Student: An isoleucine on the Sphingomonas ribonuclease VapC offers this antibody Fv both a greasy side chain and a backbone hydrogen bond. How should I read changes around it?

The target is: MICSATGRTDVPVIAVDTNVLIRLIVGDDPDQVAVALDLAARDVFYVSFTVLEEVEWVLRSRFGYGRDQIVTALRALPDLLSLRYEDDDDARWAIERYALSGELADYLHIASARAAGRFATFERRLTRRAGPDAPVPVETLG

The starting design is: VH: QVQLVQSGAEVKKPGASVKVSCKAFGYNFDIGAMHWVRQAPGQGLEWVGWIKIEDGDTNYAQKFQGRVTMTRDTSISTAYMELSRLRSDDTAVYYCARFLPLLPDGNIWGQGTMVTVSS VL: DIQMTQSPSSVSASVGDRVTIACRASESVSFYQNWYQQRPGKAPQLLIYAISYLPSGVPSRFSGSGSGTDFTLTINSLQPEDFATYYCQQLSGSPVTFGGGTKLEIK

In silico complex, binder last:
Amino acid sequence: MICSATGRTDVPVIAVDTNVLIRLIVGDDPDQVAVALDLAARDVFYVSFTVLEEVEWVLRSRFGYGRDQIVTALRALPDLLSLRYEDDDDARWAIERYALSGELADYLHIASARAAGRFATFERRLTRRAGPDAPVPVETLG
Amino acid sequence: QVQLVQSGAEVKKPGASVKVSCKAFGYNFDIGAMHWVRQAPGQGLEWVGWIKIEDGDTNYAQKFQGRVTMTRDTSISTAYMELSRLRSDDTAVYYCARFLPLLPDGNIWGQGTMVTVSS
Amino acid sequence: DIQMTQSPSSVSASVGDRVTIACRASESVSFYQNWYQQRPGKAPQLLIYAISYLPSGVPSRFSGSGSGTDFTLTINSLQPEDFATYYCQQLSGSPVTFGGGTKLEIK
């Protein structure tokens, strides 16, 4: 049995795409917001790391929001919705590292490396920015 | 700086029309919605409608259906609200506004445009 | 349409008082509930968003609470600049609607 972060074990889970989350964060299409809220009232949202990565990109690139604004929205989502990330602890780790510096995508790539157990990069800065609590060891190459 | 700047005050006679403009600065105007809200002297806030900037789709409060037209011109980042067949109870300050649920810094109002309808 | 019923319509209070303003939605608006402050002659300004979140620059004496349909704005230790009119808003769908407002006046 898989328990959601909200503890609701009898509620169905549905994976949502980037635009569902963008509508809820930005509110740029009130009719689609209402549809998304109806869905969120019935289902727990599943958000993959690739969707989370794209949400950050869209908010920054299309809407022009800065790091602090994006972090504020991403922190609020699991508090406000029945929402489960691909891995909730890793998503939280990635968002909090992103809040300090760097790019969210890089942290999510590290989090996605659990099956391999290690992550390699040419960027010494990324190894440093990942910090001691990274989901897998991060190695700087050569 | 994100900002909405509206056209100046208007004095109109009953039966006329008014068109209020709202120019956006400091964000990508081409996407999202612009809302219009009015406030009669000494009264509360009343939603008039919204326009979705990308495609021009609109949604008007039932009270204004048939009398209001919202448009936009993306080349100059400007939204418009036109209200026709004015009557004295249309006297109000008209605001344009953005309503962003989780992005408070972009949740802003124009300064307001006073429209006075009098004989 | 989702009606927002706000109470009281006015409050007389003194600097230093605690004031509580209530807002009830006719159906659930999830977290799409805001509070605005409006000073005379000015546009409304966002005070609280998503029920309980404070925008940067809003003093911590303001707080929001509630869920779904019942919402409360609390102002702890009123300051002279807090005498204004307060509006609740929902934006979970169309039409967007506001409460009737609460005018906070100096006693």

Tutor: Every structure and binding effect here is a computational prediction, not a measurement. That isoleucine is Ile25, held by CDR-H3. Numbering is sequential along each chain; binder residues carry VH or VL, and all others are the target's. Each variant is compared with the template, the best design so far.

Student: Might valine in place of VH Leu102, with asparagine in place of VL Ser94, be expected to bind more poorly?

Tutor: Yes, poorer binding is expected. Valine keeps the backbone bond to Ile25 and adds contact with Ala73, but neighbouring VH Leu103 loses Val26. Asparagine, like serine, only grazes the target. Neither change can be blamed alone.

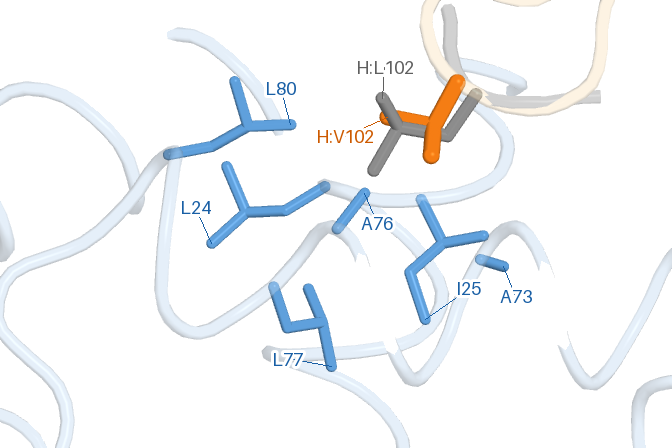
Valine in place of VH Leu102, old side chain gray and new orange, with target Ile25, Ala73 and Leu80 in blue. These views use one predicted model apiece and draw its polar contacts as dashes; the text follows the consensus of the predictions, so the two can differ.

Student: Do lysine in place of VH Gly32, isoleucine in place of VL Phe31 and threonine in place of VL Ser92 strengthen or weaken the complex?

Tutor: They are predicted to weaken it greatly. VL Phe31 normally rests against Leu80 and Leu81, but this variant cannot be placed reliably, so contacts offer no explanation.

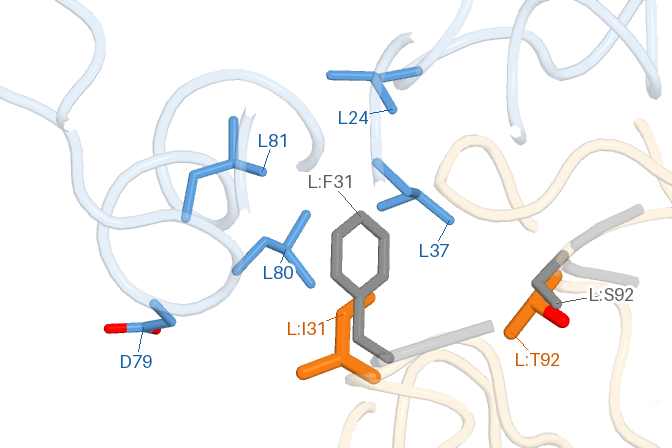
Isoleucine in place of VL Phe31 and threonine in place of VL Ser92, near Leu37, Leu80 and Leu81.

Student: Does alanine in place of VL Ser92 bind less or more avidly than the template?

Tutor: More avidly, by prediction, so it becomes the template. Both side chains only brush Ala34 and Leu37. Shedding a hydroxyl may suit those nonpolar neighbours, though no new contact appears.

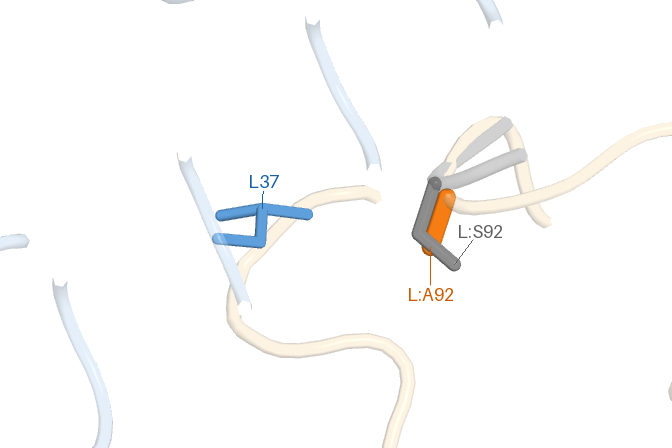
Alanine in place of VL Ser92, beside Leu37.

Student: Do serine in place of VH Asp105 and histidine in place of VL Tyr32 leave affinity intact?

Tutor: Predicted affinity actually increases, and both carry forward. Serine preserves the hydrogen bond to Gln69, and histidine the one to Leu24's backbone, while releasing Val33. Elsewhere, VH Ala33 gains Pro30 and VH Trp50 gains Asp31, but VL Tyr53 loses its bond to Asp79. The credit cannot be divided.

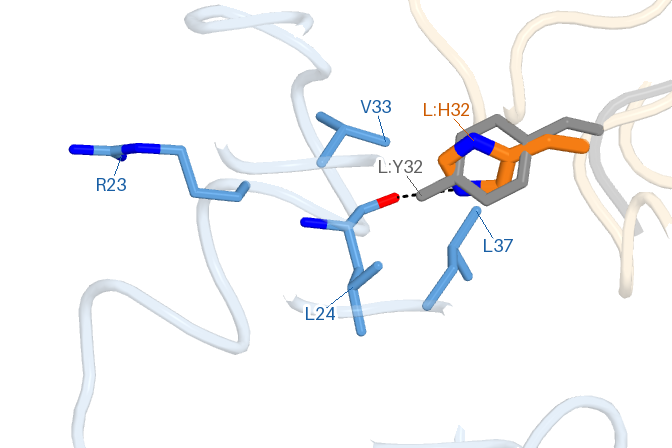
Histidine in place of VL Tyr32, with Leu24, Val33 and Leu37.

Student: Give me a call on tyrosine in place of VH Leu102 with arginine in place of VL Phe31: keep, cut, or indifferent?

Tutor: Cut; predicted binding worsens sharply. Both original residues lie against Leu80, where polar groups may be unwelcome, but no trustworthy structure emerges to support that inference.

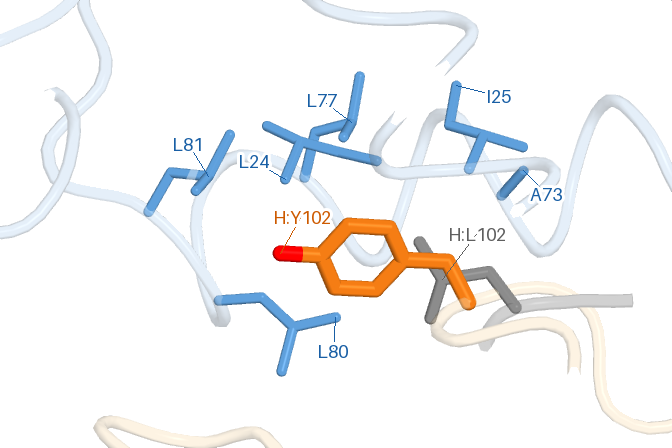
Tyrosine in place of VH Leu102, near Ile25, Leu80 and Leu81.

Student: Identify the impact of phenylalanine in place of VL Tyr53.

Tutor: Computed binding strength decreases. Either ring covers Ala76 and Leu80, and the template already lacks the Asp79 bond, so local contacts don't explain it. Farther away, VH Ala33 loses Pro30.

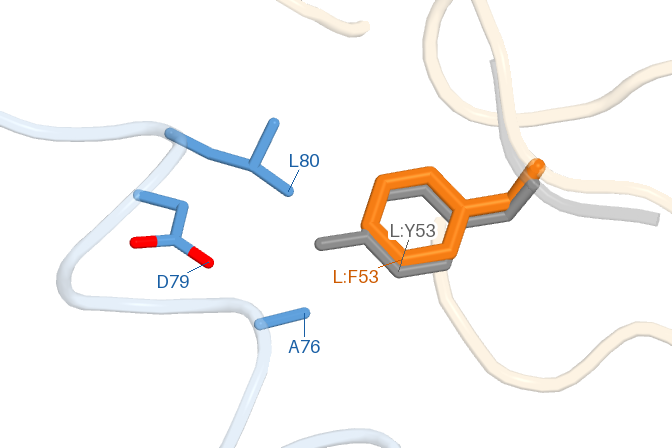
Phenylalanine in place of VL Tyr53, with Ala76, Asp79 and Leu80.

Student: Might aspartate in place of VH Asn28, with threonine in place of VH Pro101, bind more poorly?

Tutor: Yes, far poorer binding is expected. Threonine gains a backbone bond to Val26 but gives up proline's packing against Ile25, Val26 and Gly27, plausibly a bad trade. Aspartate, like asparagine, hardly reaches Arg62, yet may contribute.

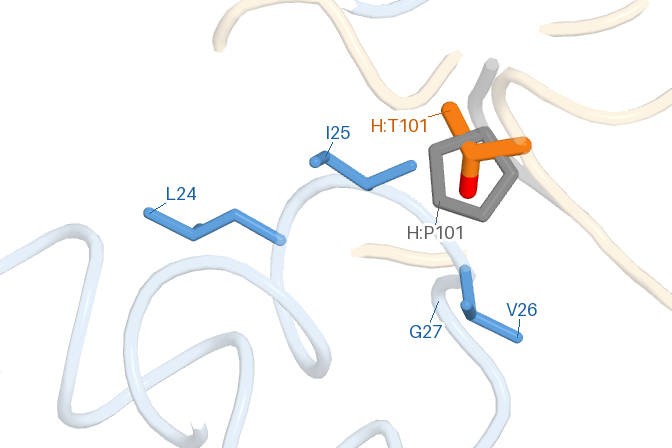
Threonine in place of VH Pro101, beside Ile25, Val26 and Gly27.

Student: Do glutamine in place of VH Trp50 and arginine in place of VL Tyr53 strengthen or weaken the complex?

Tutor: They weaken it in the model. Arginine forms a salt bridge with Asp79 but leaves Leu80, while glutamine loses tryptophan's hold on Pro30 and Asp31. The charge pair apparently cannot repay the lost aromatic packing.

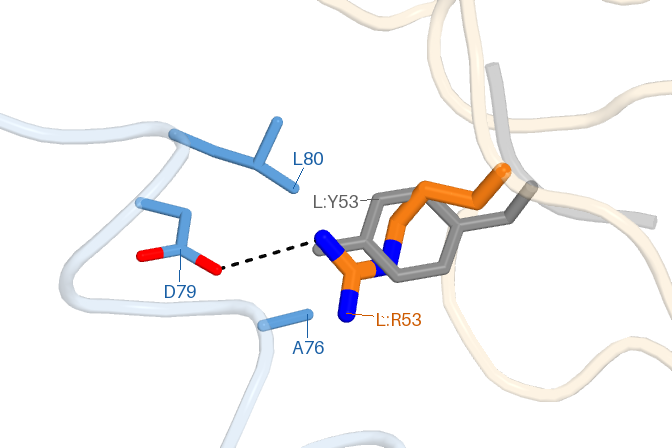
Arginine in place of VL Tyr53, with Ala76, Asp79 and Leu80.

Student: Does phenylalanine in place of VH Pro101 bind less or more avidly?

Tutor: Less avidly, the prediction says. Like threonine, it bonds to Val26's backbone without replacing proline's packing, suggesting that the ring finds no snug seat in this template.

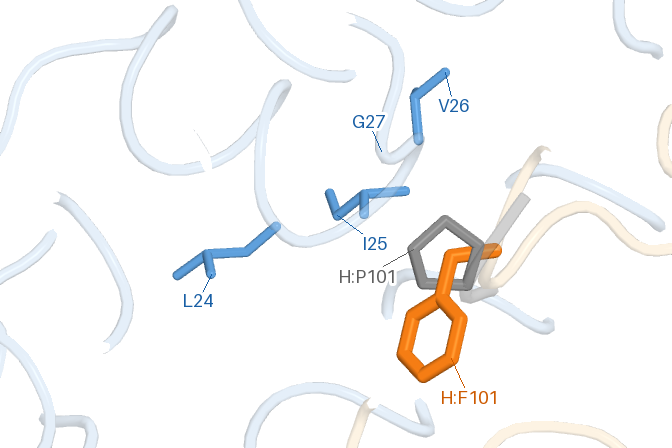
Phenylalanine in place of VH Pro101, beside Ile25, Val26 and Gly27.

Student: Does phenylalanine in place of VH Gly32 leave affinity intact?

Tutor: No, predicted affinity drops. Glycine merely skims Asp28, whereas the ring reaches Val26 and Phe63, so contacts don't explain the loss. Perhaps the loop needs glycine's smallness or flexibility.

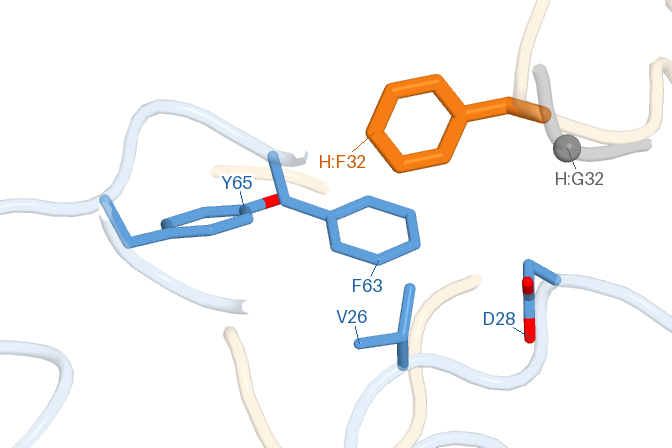
Phenylalanine in place of VH Gly32, near Val26, Asp28 and Phe63.

Student: Keep, cut, or indifferent: alanine in place of VH Ile31, phenylalanine in place of VH Pro101 and valine in place of VL His32?

Tutor: Keep; predicted binding improves, and all three enter the template. Phenylalanine now nestles against Leu24, Val26, Gly27 and Val33, while bonding to Val26's backbone. Valine retains Leu37 but vacates Leu24, possibly making room for the ring. Alanine gives up Arg62 and Phe63, while VH Ala33 gains a backbone bond to Asp28 and VH Lys52 a salt bridge to Asp31. A change that hurts alone can belong to a favourable combination.

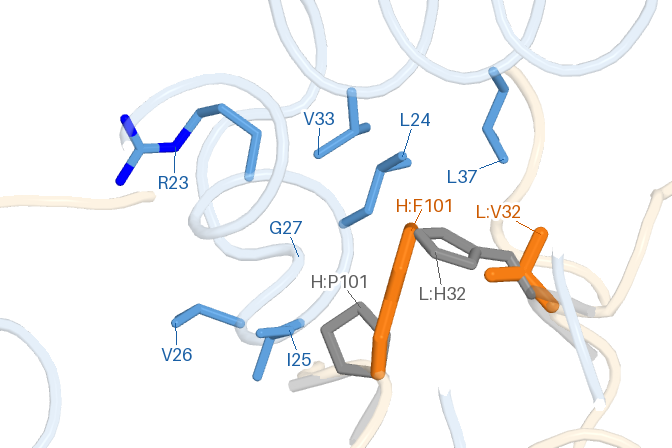
Phenylalanine in place of VH Pro101 and valine in place of VL His32, with Leu24, Val26, Val33 and Leu37.

Student: Identify the impact of methionine in place of both VL Ser30 and VL Phe31, plus leucine in place of VL Ala92.

Tutor: Modelled binding strength falls steeply. VL Met30 and VL Leu92 both meet Leu37, but VL Met31 misses Leu81, and VH Phe101 loses its packing against Leu24, Val26 and Gly27. Added bulk may displace that ring.

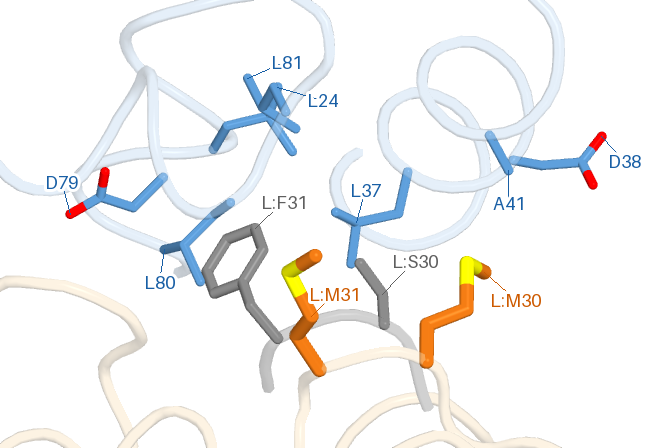
Methionine in place of VL Ser30 and VL Phe31, near Leu37, Leu80 and Leu81.

Student: Might tyrosine in place of VH Leu102, by itself, bind more poorly?

Tutor: Yes, much poorer binding is expected. Tyrosine retains leucine's contacts and adds Ala73 and Ala76, but VH Leu103 loses Val26, as in the earlier valine variant. Leucine's shape may be what seats the loop.

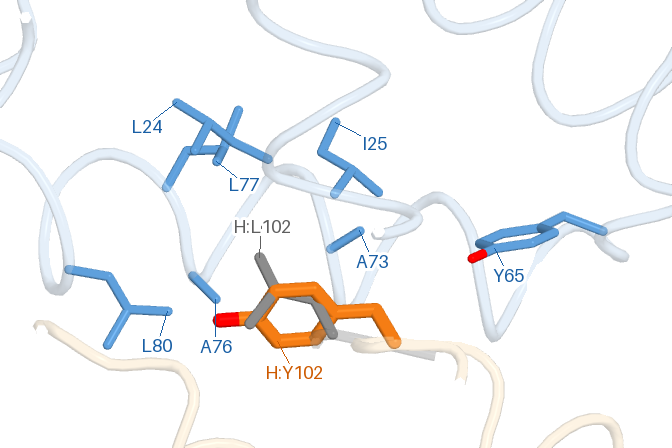
Tyrosine in place of VH Leu102, with Ile25, Ala73, Ala76 and Leu80.

Student: Do valine in place of VH Leu103, phenylalanine in place of VL Ser30 and tryptophan in place of VL Phe31 strengthen or weaken the complex?

Tutor: They are computed to weaken it. Valine keeps Tyr65 and gains Gln69 but loses Ile25 and Val26. Both new rings reach Leu37, though tryptophan forfeits Leu81. The added packing seemingly fails to compensate.

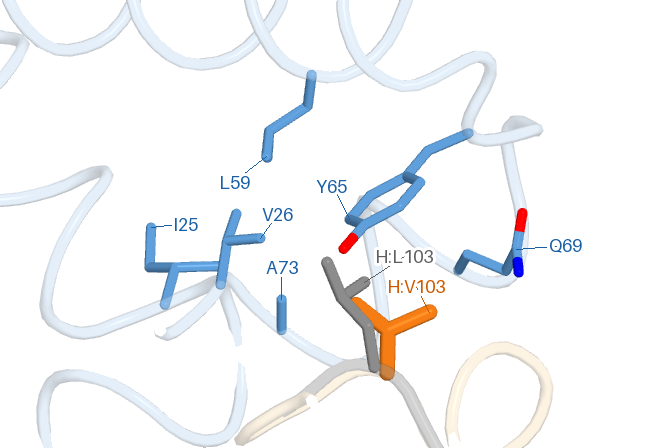
Valine in place of VH Leu103, with Ile25, Val26, Tyr65 and Gln69.

Student: Does serine in place of VH Ala33, with valine in place of VH Leu103, bind less or more avidly?

Tutor: Far less avidly, by prediction. Valine again falls short of Ile25 and Val26. Serine still bonds to Asp28 but loses Pro30, and the VH Lys52 bridge to Asp31 disappears. Valine is a recurring suspect, though never isolated.

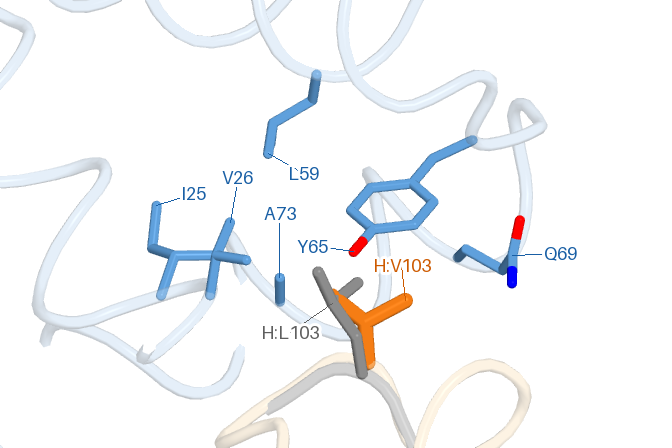
Valine in place of VH Leu103, near Ile25, Val26 and Tyr65.

Student: Which design is best overall?

Tutor: The template carrying VH Ala31, VH Phe101, VH Ser105, VL Val32 and VL Ala92, predicted to bind far better than the start.

Its sequence is: VH: QVQLVQSGAEVKKPGASVKVSCKAFGYNFDAGAMHWVRQAPGQGLEWVGWIKIEDGDTNYAQKFQGRVTMTRDTSISTAYMELSRLRSDDTAVYYCARFLFLLPSGNIWGQGTMVTVSS VL: DIQMTQSPSSVSASVGDRVTIACRASESVSFVQNWYQQRPGKAPQLLIYAISYLPSGVPSRFSGSGSGTDFTLTINSLQPEDFATYYCQQLAGSPVTFGGGTKLEIK

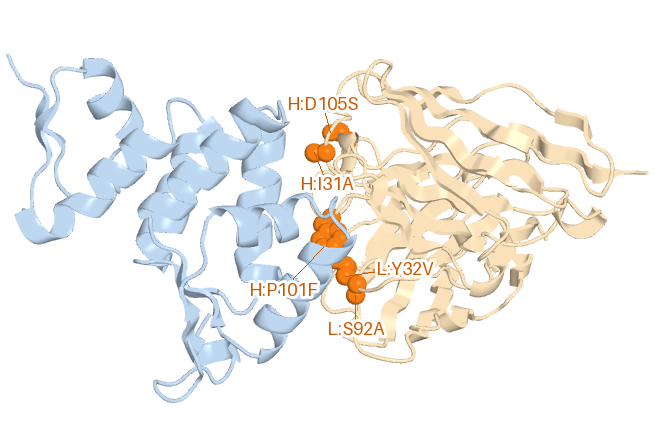
The final complex, target pale blue and binder pale orange, with side chains that differ from the start as orange spheres.

Student: What does this target want from a binder?

Tutor: The predictions favour a fitted hydrophobic CDR-H3: backbone bonds from VH Phe101 to Val26 and VH Leu102 to Ile25, with VH Leu103 reaching both target side chains. That phenylalanine is favoured only alongside the smaller VL Val32 and VH Ala31.

Around this core, they favour aromatic VL Phe31 and VL Tyr53 against Leu80, VH Ala33 and VH Trp50 against Pro30, positive VH Lys52 pairing with Asp29 and Asp31, and polar VH Ser105 at Gln69. They argue for keeping VH Gly32 and VL Ala92 small, and against resizing VH Leu102 or VH Leu103, trading aromatic packing for charge, or adding bulk merely to gain contacts.